# Tuning an antibody Fv against a phage minor tail protein

The target is a minor tail protein from Timquatrovirus, possibly just one domain of it. The site combines aromatic-rich strands, an acidic, proline-rich loop and a nearby helix.

Target: MNADDYTFGIRYEWLPDPDADPDDPANWREWVVPAATLAEAEGWLGAVAPAQADNPYVRGFGIVYSPKITWRPWPPGGD

Starting Fv: VH: EVQLQQSGAELVKPGASVKLSCTASGFTITDDDMHWVKQRPEQGLEWIGRIDPSNGNTKYDPKFQGKATITADTSSNTAYLQLSSLTSEDTAVYYCARFGYEIYWGQGTTLTVSS VL: DIVLTQSQKFMSTSVGDRVSVTCKASQNVALMLAWYQQKPGQSPKALIYSASIRQSGVPDRFTGSGSGTDFTLTISNVQSEDLAEYFCQQLFLEPLTFGGGTKLEIK

The two are predicted to dock like this:
Amino acid sequence: MNADDYTFGIRYEWLPDPDADPDDPANWREWVVPAATLAEAEGWLGAVAPAQADNPYVRGFGIVYSPKITWRPWPPGGD
Amino acid sequence: EVQLQQSGAELVKPGASVKLSCTASGFTITDDDMHWVKQRPEQGLEWIGRIDPSNGNTKYDPKFQGKATITADTSSNTAYLQLSSLTSEDTAVYYCARFGYEIYWGQGTTLTVSS
Amino acid sequence: DIVLTQSQKFMSTSVGDRVSVTCKASQNVALMLAWYQQKPGQSPKALIYSASIRQSGVPDRFTGSGSGTDFTLTISNVQSEDLAEYFCQQLFLEPLTFGGGTKLEIK
């Protein structure tokens, strides 16, 4: 896996309505904060997630990734 | 491009009701909550509430319970804020907003409640 | 309710300077904090969401930092068009709340 071929982020869930039932998964929302590099995502996760460990309105911190968009000339192949 | 286009300025009498509109373009309002915010010079920005247009669920700041009603019409891609029993305290600029990953505000609607 | 305190109501600076606007939350809001710019007669313009991510089209001289309760908007190389009021907002727990604002004057 070549990290330069991907984008990275920190994913977590949070409960915006404090009056909602926290055991109902429909009440939780997902958020992704983009990171420039895997190293930045790892550093952020290590610093921020432990600081939130006792916060009942947030959960599920982890790193996510997606392939970068690359453009290729049409038509394909030519070689 | 994302835009939130709000209805025009309103001048109304105390005791009346008014219904403000916010029409979205560049996205479908069922994609995210639609929020309403009140702005007065002395009180700053106050969140009124929001609606999830996909299911109609609403949440209001307790200060606006009974004053404000937020609705949405998915067929016209429009959210509404109805304010009832108007008083001078309701004179303000009202914004709709989308507080997603990228944040968009409408241009604001000035409501003046004058006897 | 989560109270957001912007301790400086007014700030004065000069073109080319670096200025920092602070926002303190009464409770942990994780990274769910946004920064807005508002000029007279205009709606708020989003600068930063998720504490540190610039909204599309916002110049990179605007940077956001912080997490939890202490947040900072930094404007480097201040320009004359940066004359405005700056607000923070927490998007973590309903009711959503805003800071009282910081008015930036440019000498």

All structures and outcomes here are computed predictions, not assay results. H: and L: mark the antibody's heavy and light chains, each numbered sequentially; unprefixed residues are the target's.

At the start, H:D33 pairs with R29, H:K59 pairs with D17 and D19, and H:Y101 lies against W31 and V32. L:M32 touches Y12, W14 and W31, while CDR-L3 runs along W14, P16 and Y57.

## 1. CDR-L1 and CDR-L3

L:L31F with L:F92W is disfavored by the calculation. L:L31 only grazes Y12 and V33, but L:F92 packs against W14, N55, Y57 and V58, and its backbone hydrogen-bonds to W14. The variant has no reliable pose, so crowding by the larger side chains is only a guess.

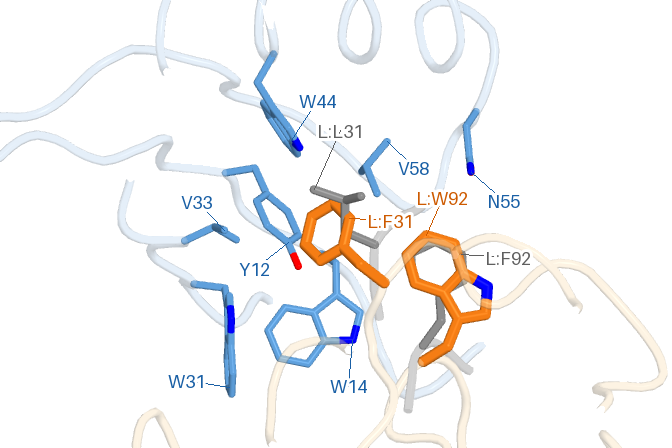
L:L31F and L:F92W near Y12, W14 and V33, with old side chains gray, new ones orange and target residues blue. Here and below, any dashes link polar atoms that lie close in one sampled model; some don't hold up in repeat predictions, and the text doesn't count them.

## 2. CDR-L3

L:F92E plus L:L93F is expected to reduce affinity sharply. No dependable pose emerges, but glutamate plausibly suits the largely nonpolar patch around L:F92 poorly. Phenylalanine also adds bulk where L:L93 meets P16, P18 and Y57.

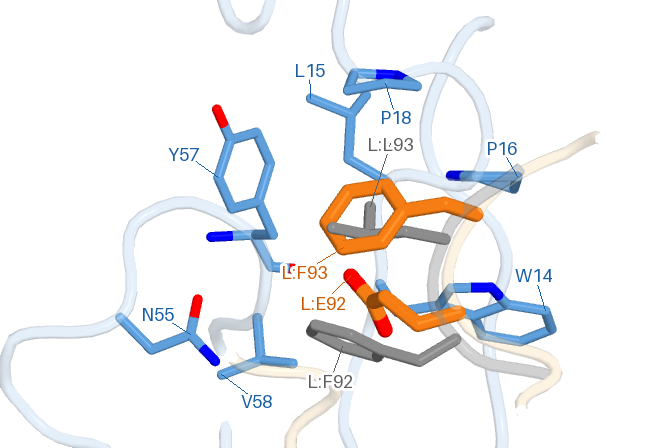
L:F92E and L:L93F with W14, P16, P18 and Y57.

## 3. CDR-L3

The calculation strongly disfavors L:L91I, L:F92W and L:L93Y together. L:L91 merely brushes W14, while its two neighbors make most of this loop's nonpolar contacts. Enlarging both may spoil the fit, though the pose is too uncertain to tell.

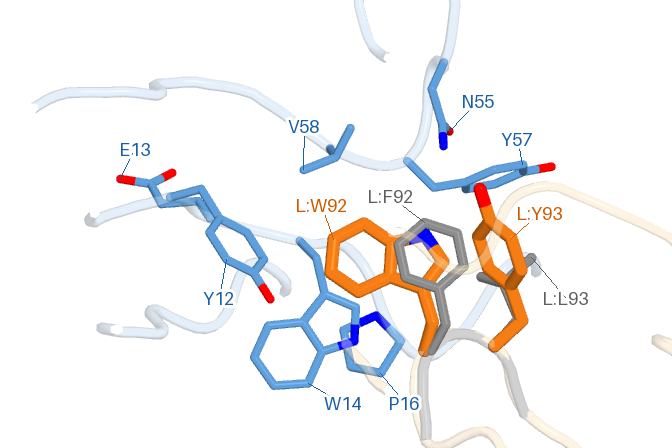
L:F92W and L:L93Y, laid onto the earlier pose, near W14, P16 and Y57.

## 4. CDR-H3 and CDR-L2

H:G100N, H:Y101P and L:I53P are favored by the calculation and carried forward. Where glycine scarcely reached W31, H:N100 packs against it and hydrogen-bonds to the E30 backbone. H:P101 gives up tyrosine's packing and its bond to the V32 backbone, and L:P53 keeps V33 but leaves P34, which L:Y49 picks up. L:S50 trades its W31 hydrogen bond for packing, and L:F92 stops packing on W14. The new bond and stiffer loops may outweigh these losses.

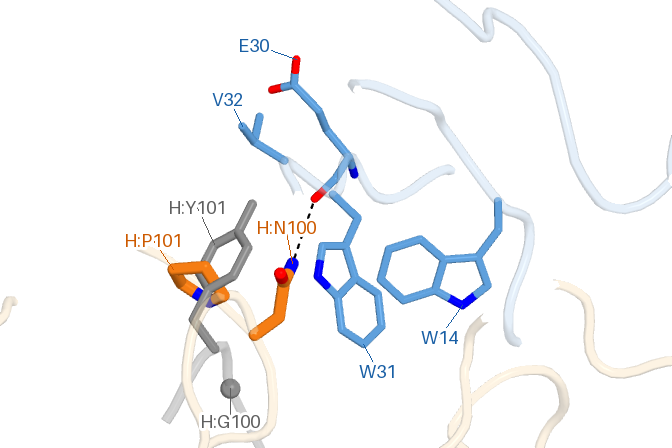
H:G100N and H:Y101P beside E30, W31 and V32.

## 5. CDR-H3 and CDR-L1

H:N100D with L:M32F is expected to reduce affinity relative to the best design so far. L:F32 keeps methionine's contacts and adds V58, but H:D100 loses the bond to E30. Aspartate lacks asparagine's side-chain hydrogen-bond donor, a likely cost.

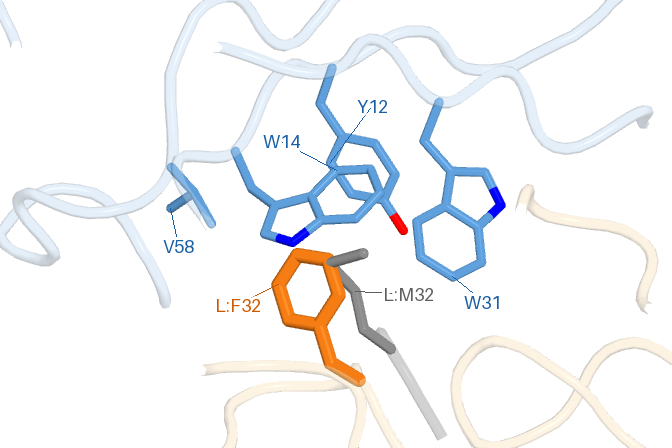
L:M32F among Y12, W14, W31 and V58.

## 6. CDR-H2, CDR-L1 and CDR-L3

H:K59Y, L:N28L and L:F92V are heavily disfavored by the calculation, which yields no trustworthy pose. They remove the charge that pairs with D17 and D19, the amide that bonds to Q52, and the ring against Y57 and V58. Any of these could matter.

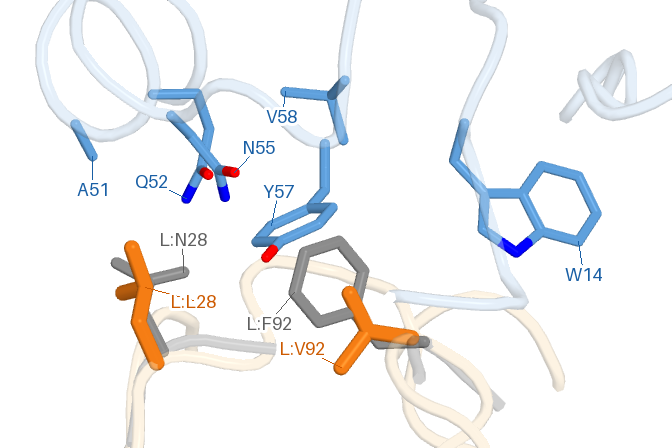
L:F92V and L:N28L, laid onto the earlier pose, near W14, Q52 and Y57.

## 7. CDR-H3 and the light framework

H:I103P with L:Y49I is expected to enhance affinity, and both are kept. Neither residue at H:103 steadily touches the target, while L:I49 packs on W31 in place of tyrosine's contact with P34. L:S50 recovers its W31 hydrogen bond, L:F92 packs on W14 again, and the L:A30 backbone bonds to Y12. The light chain seems better seated, though either mutation could be responsible.

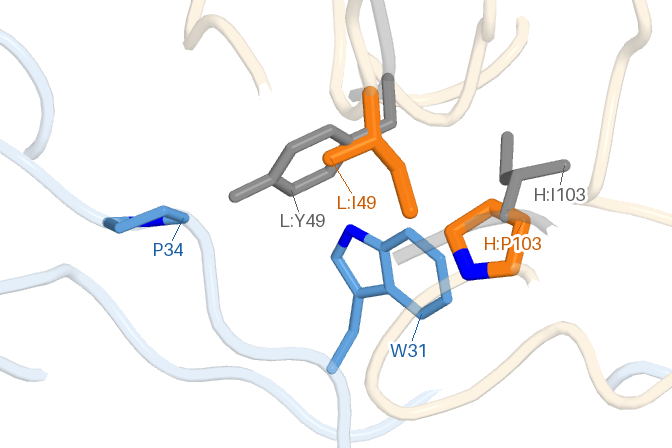
L:Y49I and H:I103P, shown with W31 and P34.

## 8. CDR-H2 and CDR-H3

A large drop in affinity is expected from H:S54K with H:N100D. H:54 makes no steady contact before or after. H:D100 still packs on W31 but again loses the E30 bond, supporting the need for a donor. The L:A30 bond to Y12 and L:L91 packing on W31 also go.

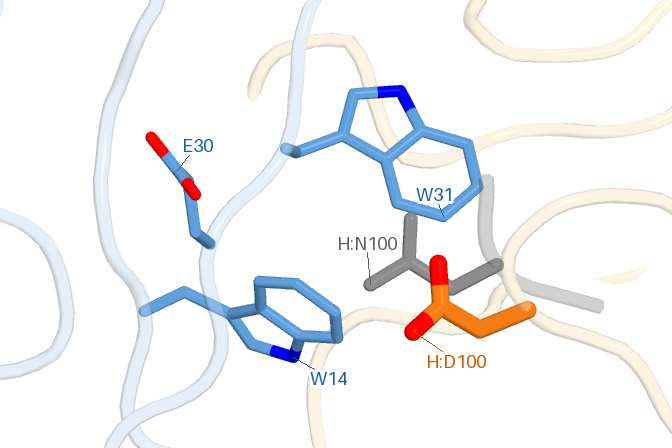
H:N100D with W14, E30 and W31.

## 9. CDR-L2 and CDR-L3

The calculation disfavors L:S50P with L:L93I. Proline packs on W31 but cannot hydrogen-bond to it as serine does, and V33 contact is lost. L:I93 retains only P18 of leucine's three partners, perhaps because it branches earlier, and L:M32 leaves Y12.

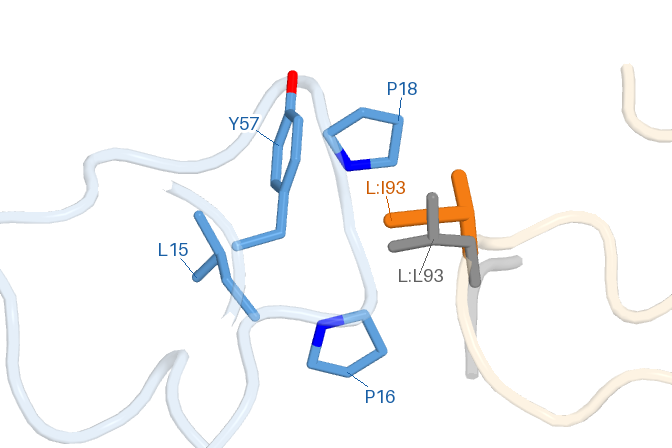
L:L93I near P16, P18 and Y57.

## 10. CDR-L3

L:F92W with L:E94L is expected to reduce affinity greatly. L:L94 removes a negative charge beside D17 and keeps the backbone bond to P16, which looks harmless. L:W92, however, exchanges Y57 for N55, and L:N28, L:A30 and L:L93 lose Q52, Y12 and P18 respectively. The larger ring may displace both loops.

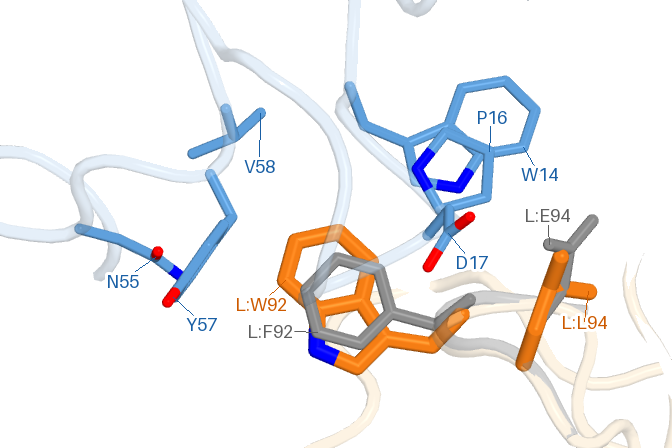
L:F92W and L:E94L with W14, P16, D17 and Y57.

## 11. CDR-H2 and the light framework

H:D52L and L:I49V are strongly disfavored by the calculation. L:V49 still packs on W31, whereas leucine cannot replace the salt bridge between H:D52 and R29 and hardly touches the arginine. That lost charge pair is the likelier cause.

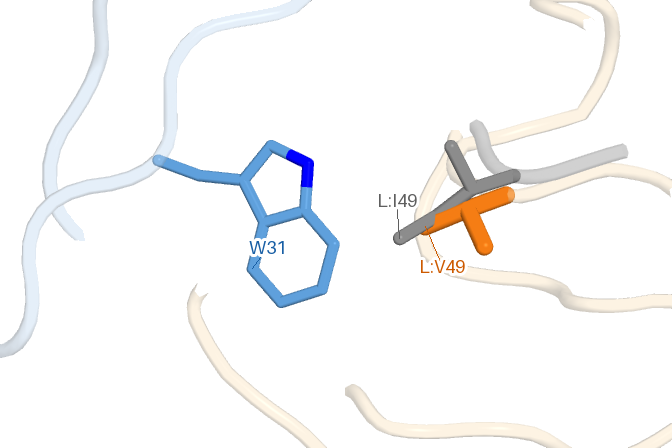
L:I49V beside W31.

## 12. CDR-L2, CDR-L3 and the light framework

Expected affinity falls steeply with L:I49L, L:S50N and L:L93A. L:L49 keeps W31, L:N50 moves its hydrogen bond from W31 to Y12, and L:A93 loses nearly all of leucine's packing. L:F92 lets go of W14, which bonds to the L:L91 backbone instead, suggesting that CDR-L3 has slipped.

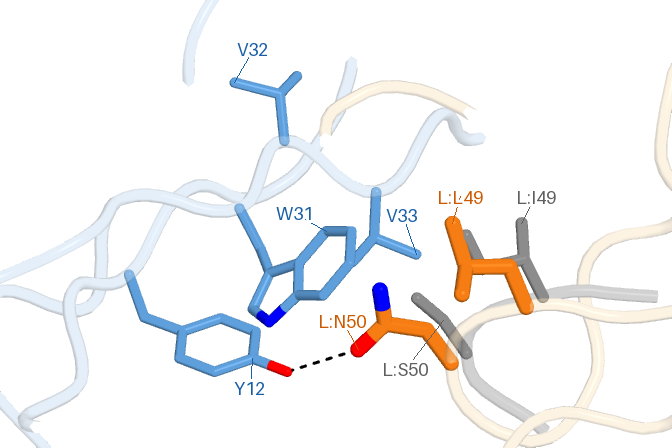
L:S50N and L:I49L near Y12, W31 and V33.

## 13. CDR-H1 and CDR-L3

The calculation strongly disfavors H:D32E with L:F92V. H:32 has no steady contact in either form, so suspicion falls on valine, which seems too short to span W14, Y57 and V58. It only skims W14, L15 and P16, and the W14 bond again passes to L:L91.

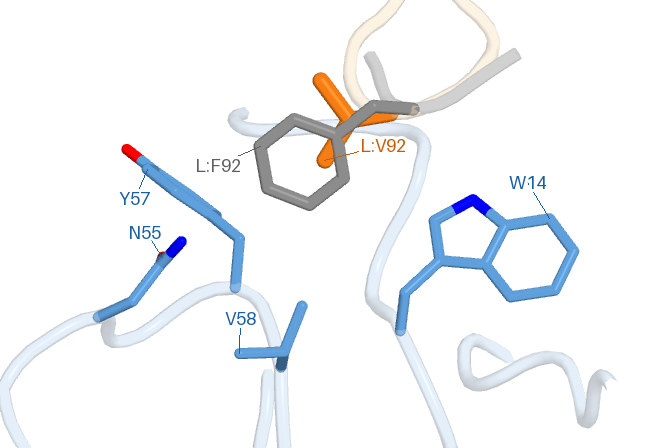
L:F92V with W14, N55, Y57 and V58.

## 14. CDR-H2 and CDR-H3

H:R50S, H:K59R and H:N100D are expected to reduce affinity severely, and the variant cannot be placed with confidence. Serine removes the H:R50 salt bridge to D17, arginine reshapes the other charge facing that loop, and aspartate removes the donor to E30. Their effects cannot be separated.

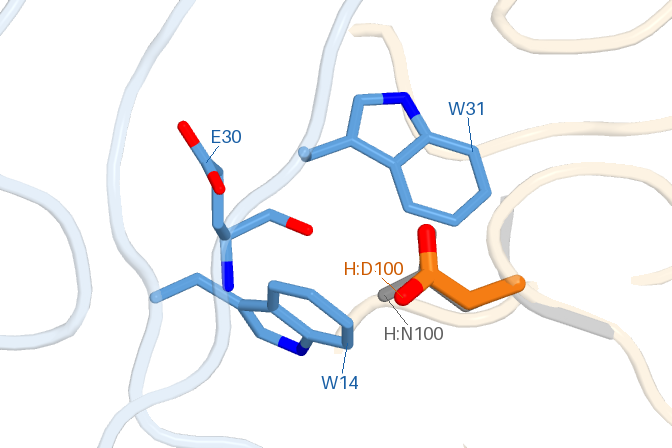
H:N100D, laid onto the earlier pose, near E30 and W31.

## 15. CDR-H2 and CDR-L1

H:R50N with L:L31I is also heavily disfavored, again without a reliable pose. Neutralizing H:R50 removes repulsion with R29 but sacrifices the D17 salt bridge, which may matter more. Isoleucine could also disturb the packing of L:L31 on W44 and V48.

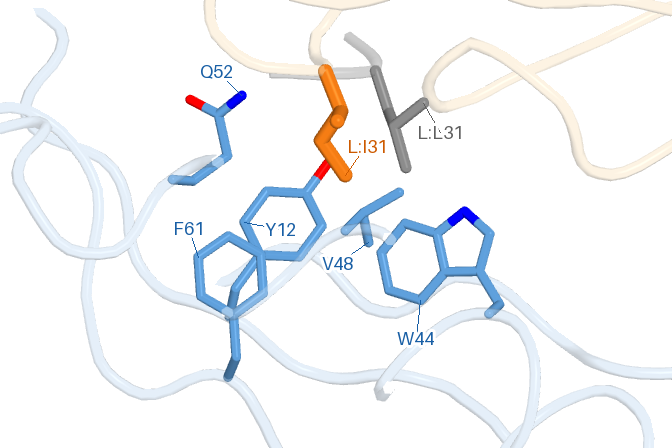
L:L31I near Y12, W44 and V48.

## 16. CDR-H3 and CDR-L2

H:F99I with L:S52M is expected to reduce affinity substantially. H:99 only grazes W31 either way, and methionine packs on W44, which serine scarcely reached. The L:A30 bond to Y12 goes, but H:D32 gains a salt bridge with R29, so the contacts do not explain so large a loss.

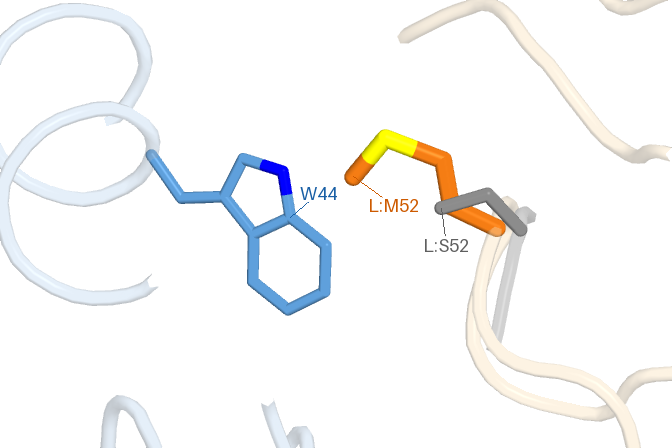
L:S52M beside W44.

## 17. CDR-L1

The calculation favors L:A30L with L:L31P, and both are retained. L:L30 replaces alanine's backbone bond to Y12 with packing on Y12 and Q52, while L:P31 keeps W44 but not V48. L:N28 loses Q52, L:P53 loses V33 and L:L93 loses P18. Added nonpolar burial and a more rigid loop may compensate.

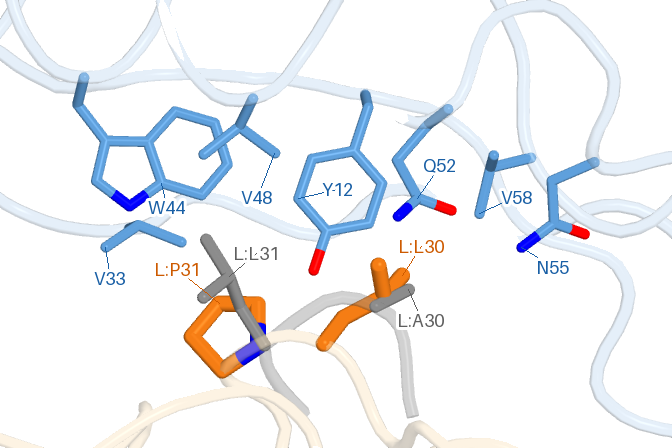
L:A30L and L:L31P with Y12, W44, V48 and Q52.

## 18. CDR-H1 and CDR-L2

H:D33W with L:S50I is expected to reduce affinity sharply. Tryptophan packs on P16 and R29 but forfeits aspartate's salt bridge, and L:I50 loses serine's hold on W31 and V33. H:D52 and H:N100 also lose their bonds to R29 and E30. A new pairing of H:D32 with R29 apparently cannot make up for this.

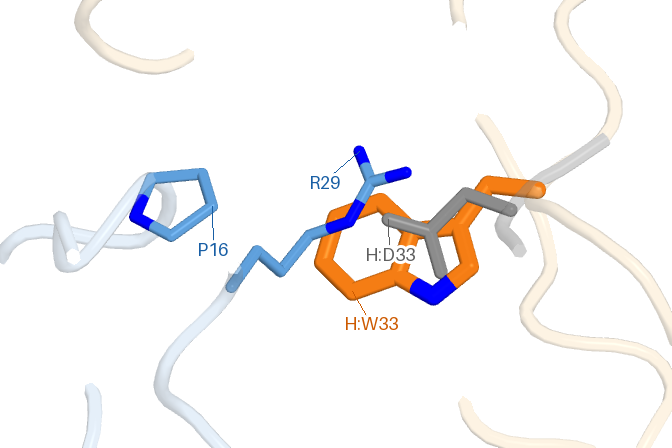
H:D33W against P16 and R29.

## What the target wants

The best design overall comes from step 17. It carries H:G100N, H:Y101P, H:I103P, L:A30L, L:L31P, L:Y49I and L:I53P, has a confidently modelled interface, and is strongly favored over the start.

Final Fv: VH: EVQLQQSGAELVKPGASVKLSCTASGFTITDDDMHWVKQRPEQGLEWIGRIDPSNGNTKYDPKFQGKATITADTSSNTAYLQLSSLTSEDTAVYYCARFNPEPYWGQGTTLTVSS VL: DIVLTQSQKFMSTSVGDRVSVTCKASQNVLPMLAWYQQKPGQSPKALIISASPRQSGVPDRFTGSGSGTDFTLTISNVQSEDLAEYFCQQLFLEPLTFGGGTKLEIK

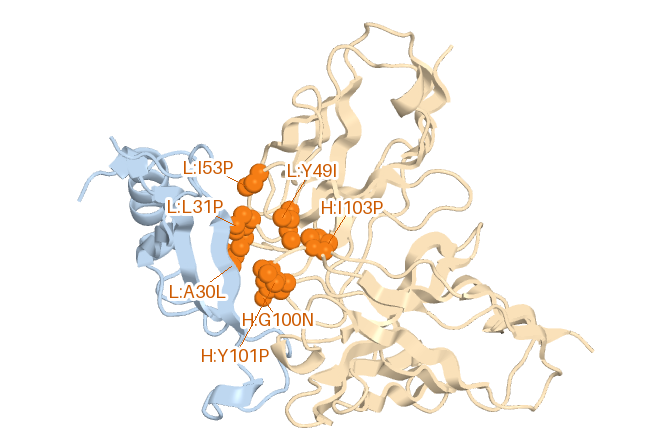
The final complex, with the target pale blue, the binder pale orange and side chains that differ from the start as orange spheres.

Every step changes several residues, so preferences at single positions are inferences. On the heavy chain, the predictions favor complementary charges: aspartates at H:33 and H:52 for R29, and basic H:R50 and H:K59 for the D17 and D19 loop. H:100 suits a neutral amide that can donate to the E30 backbone.

On the light chain, they favor closely fitted nonpolar groups: phenylalanine at L:92 against W14, Y57 and V58, leucine at L:93 against P16 and Y57, and L:L30, L:M32 and L:I49 around Y12 and W31. L:50 suits a small hydroxyl for W31, and prolines are accommodated at H:101, H:103, L:31 and L:53.

The predictions argue against removing the salt bridges, placing an acid at H:100, replacing L:S50 with a nonpolar residue, or making L:92 larger, smaller or charged.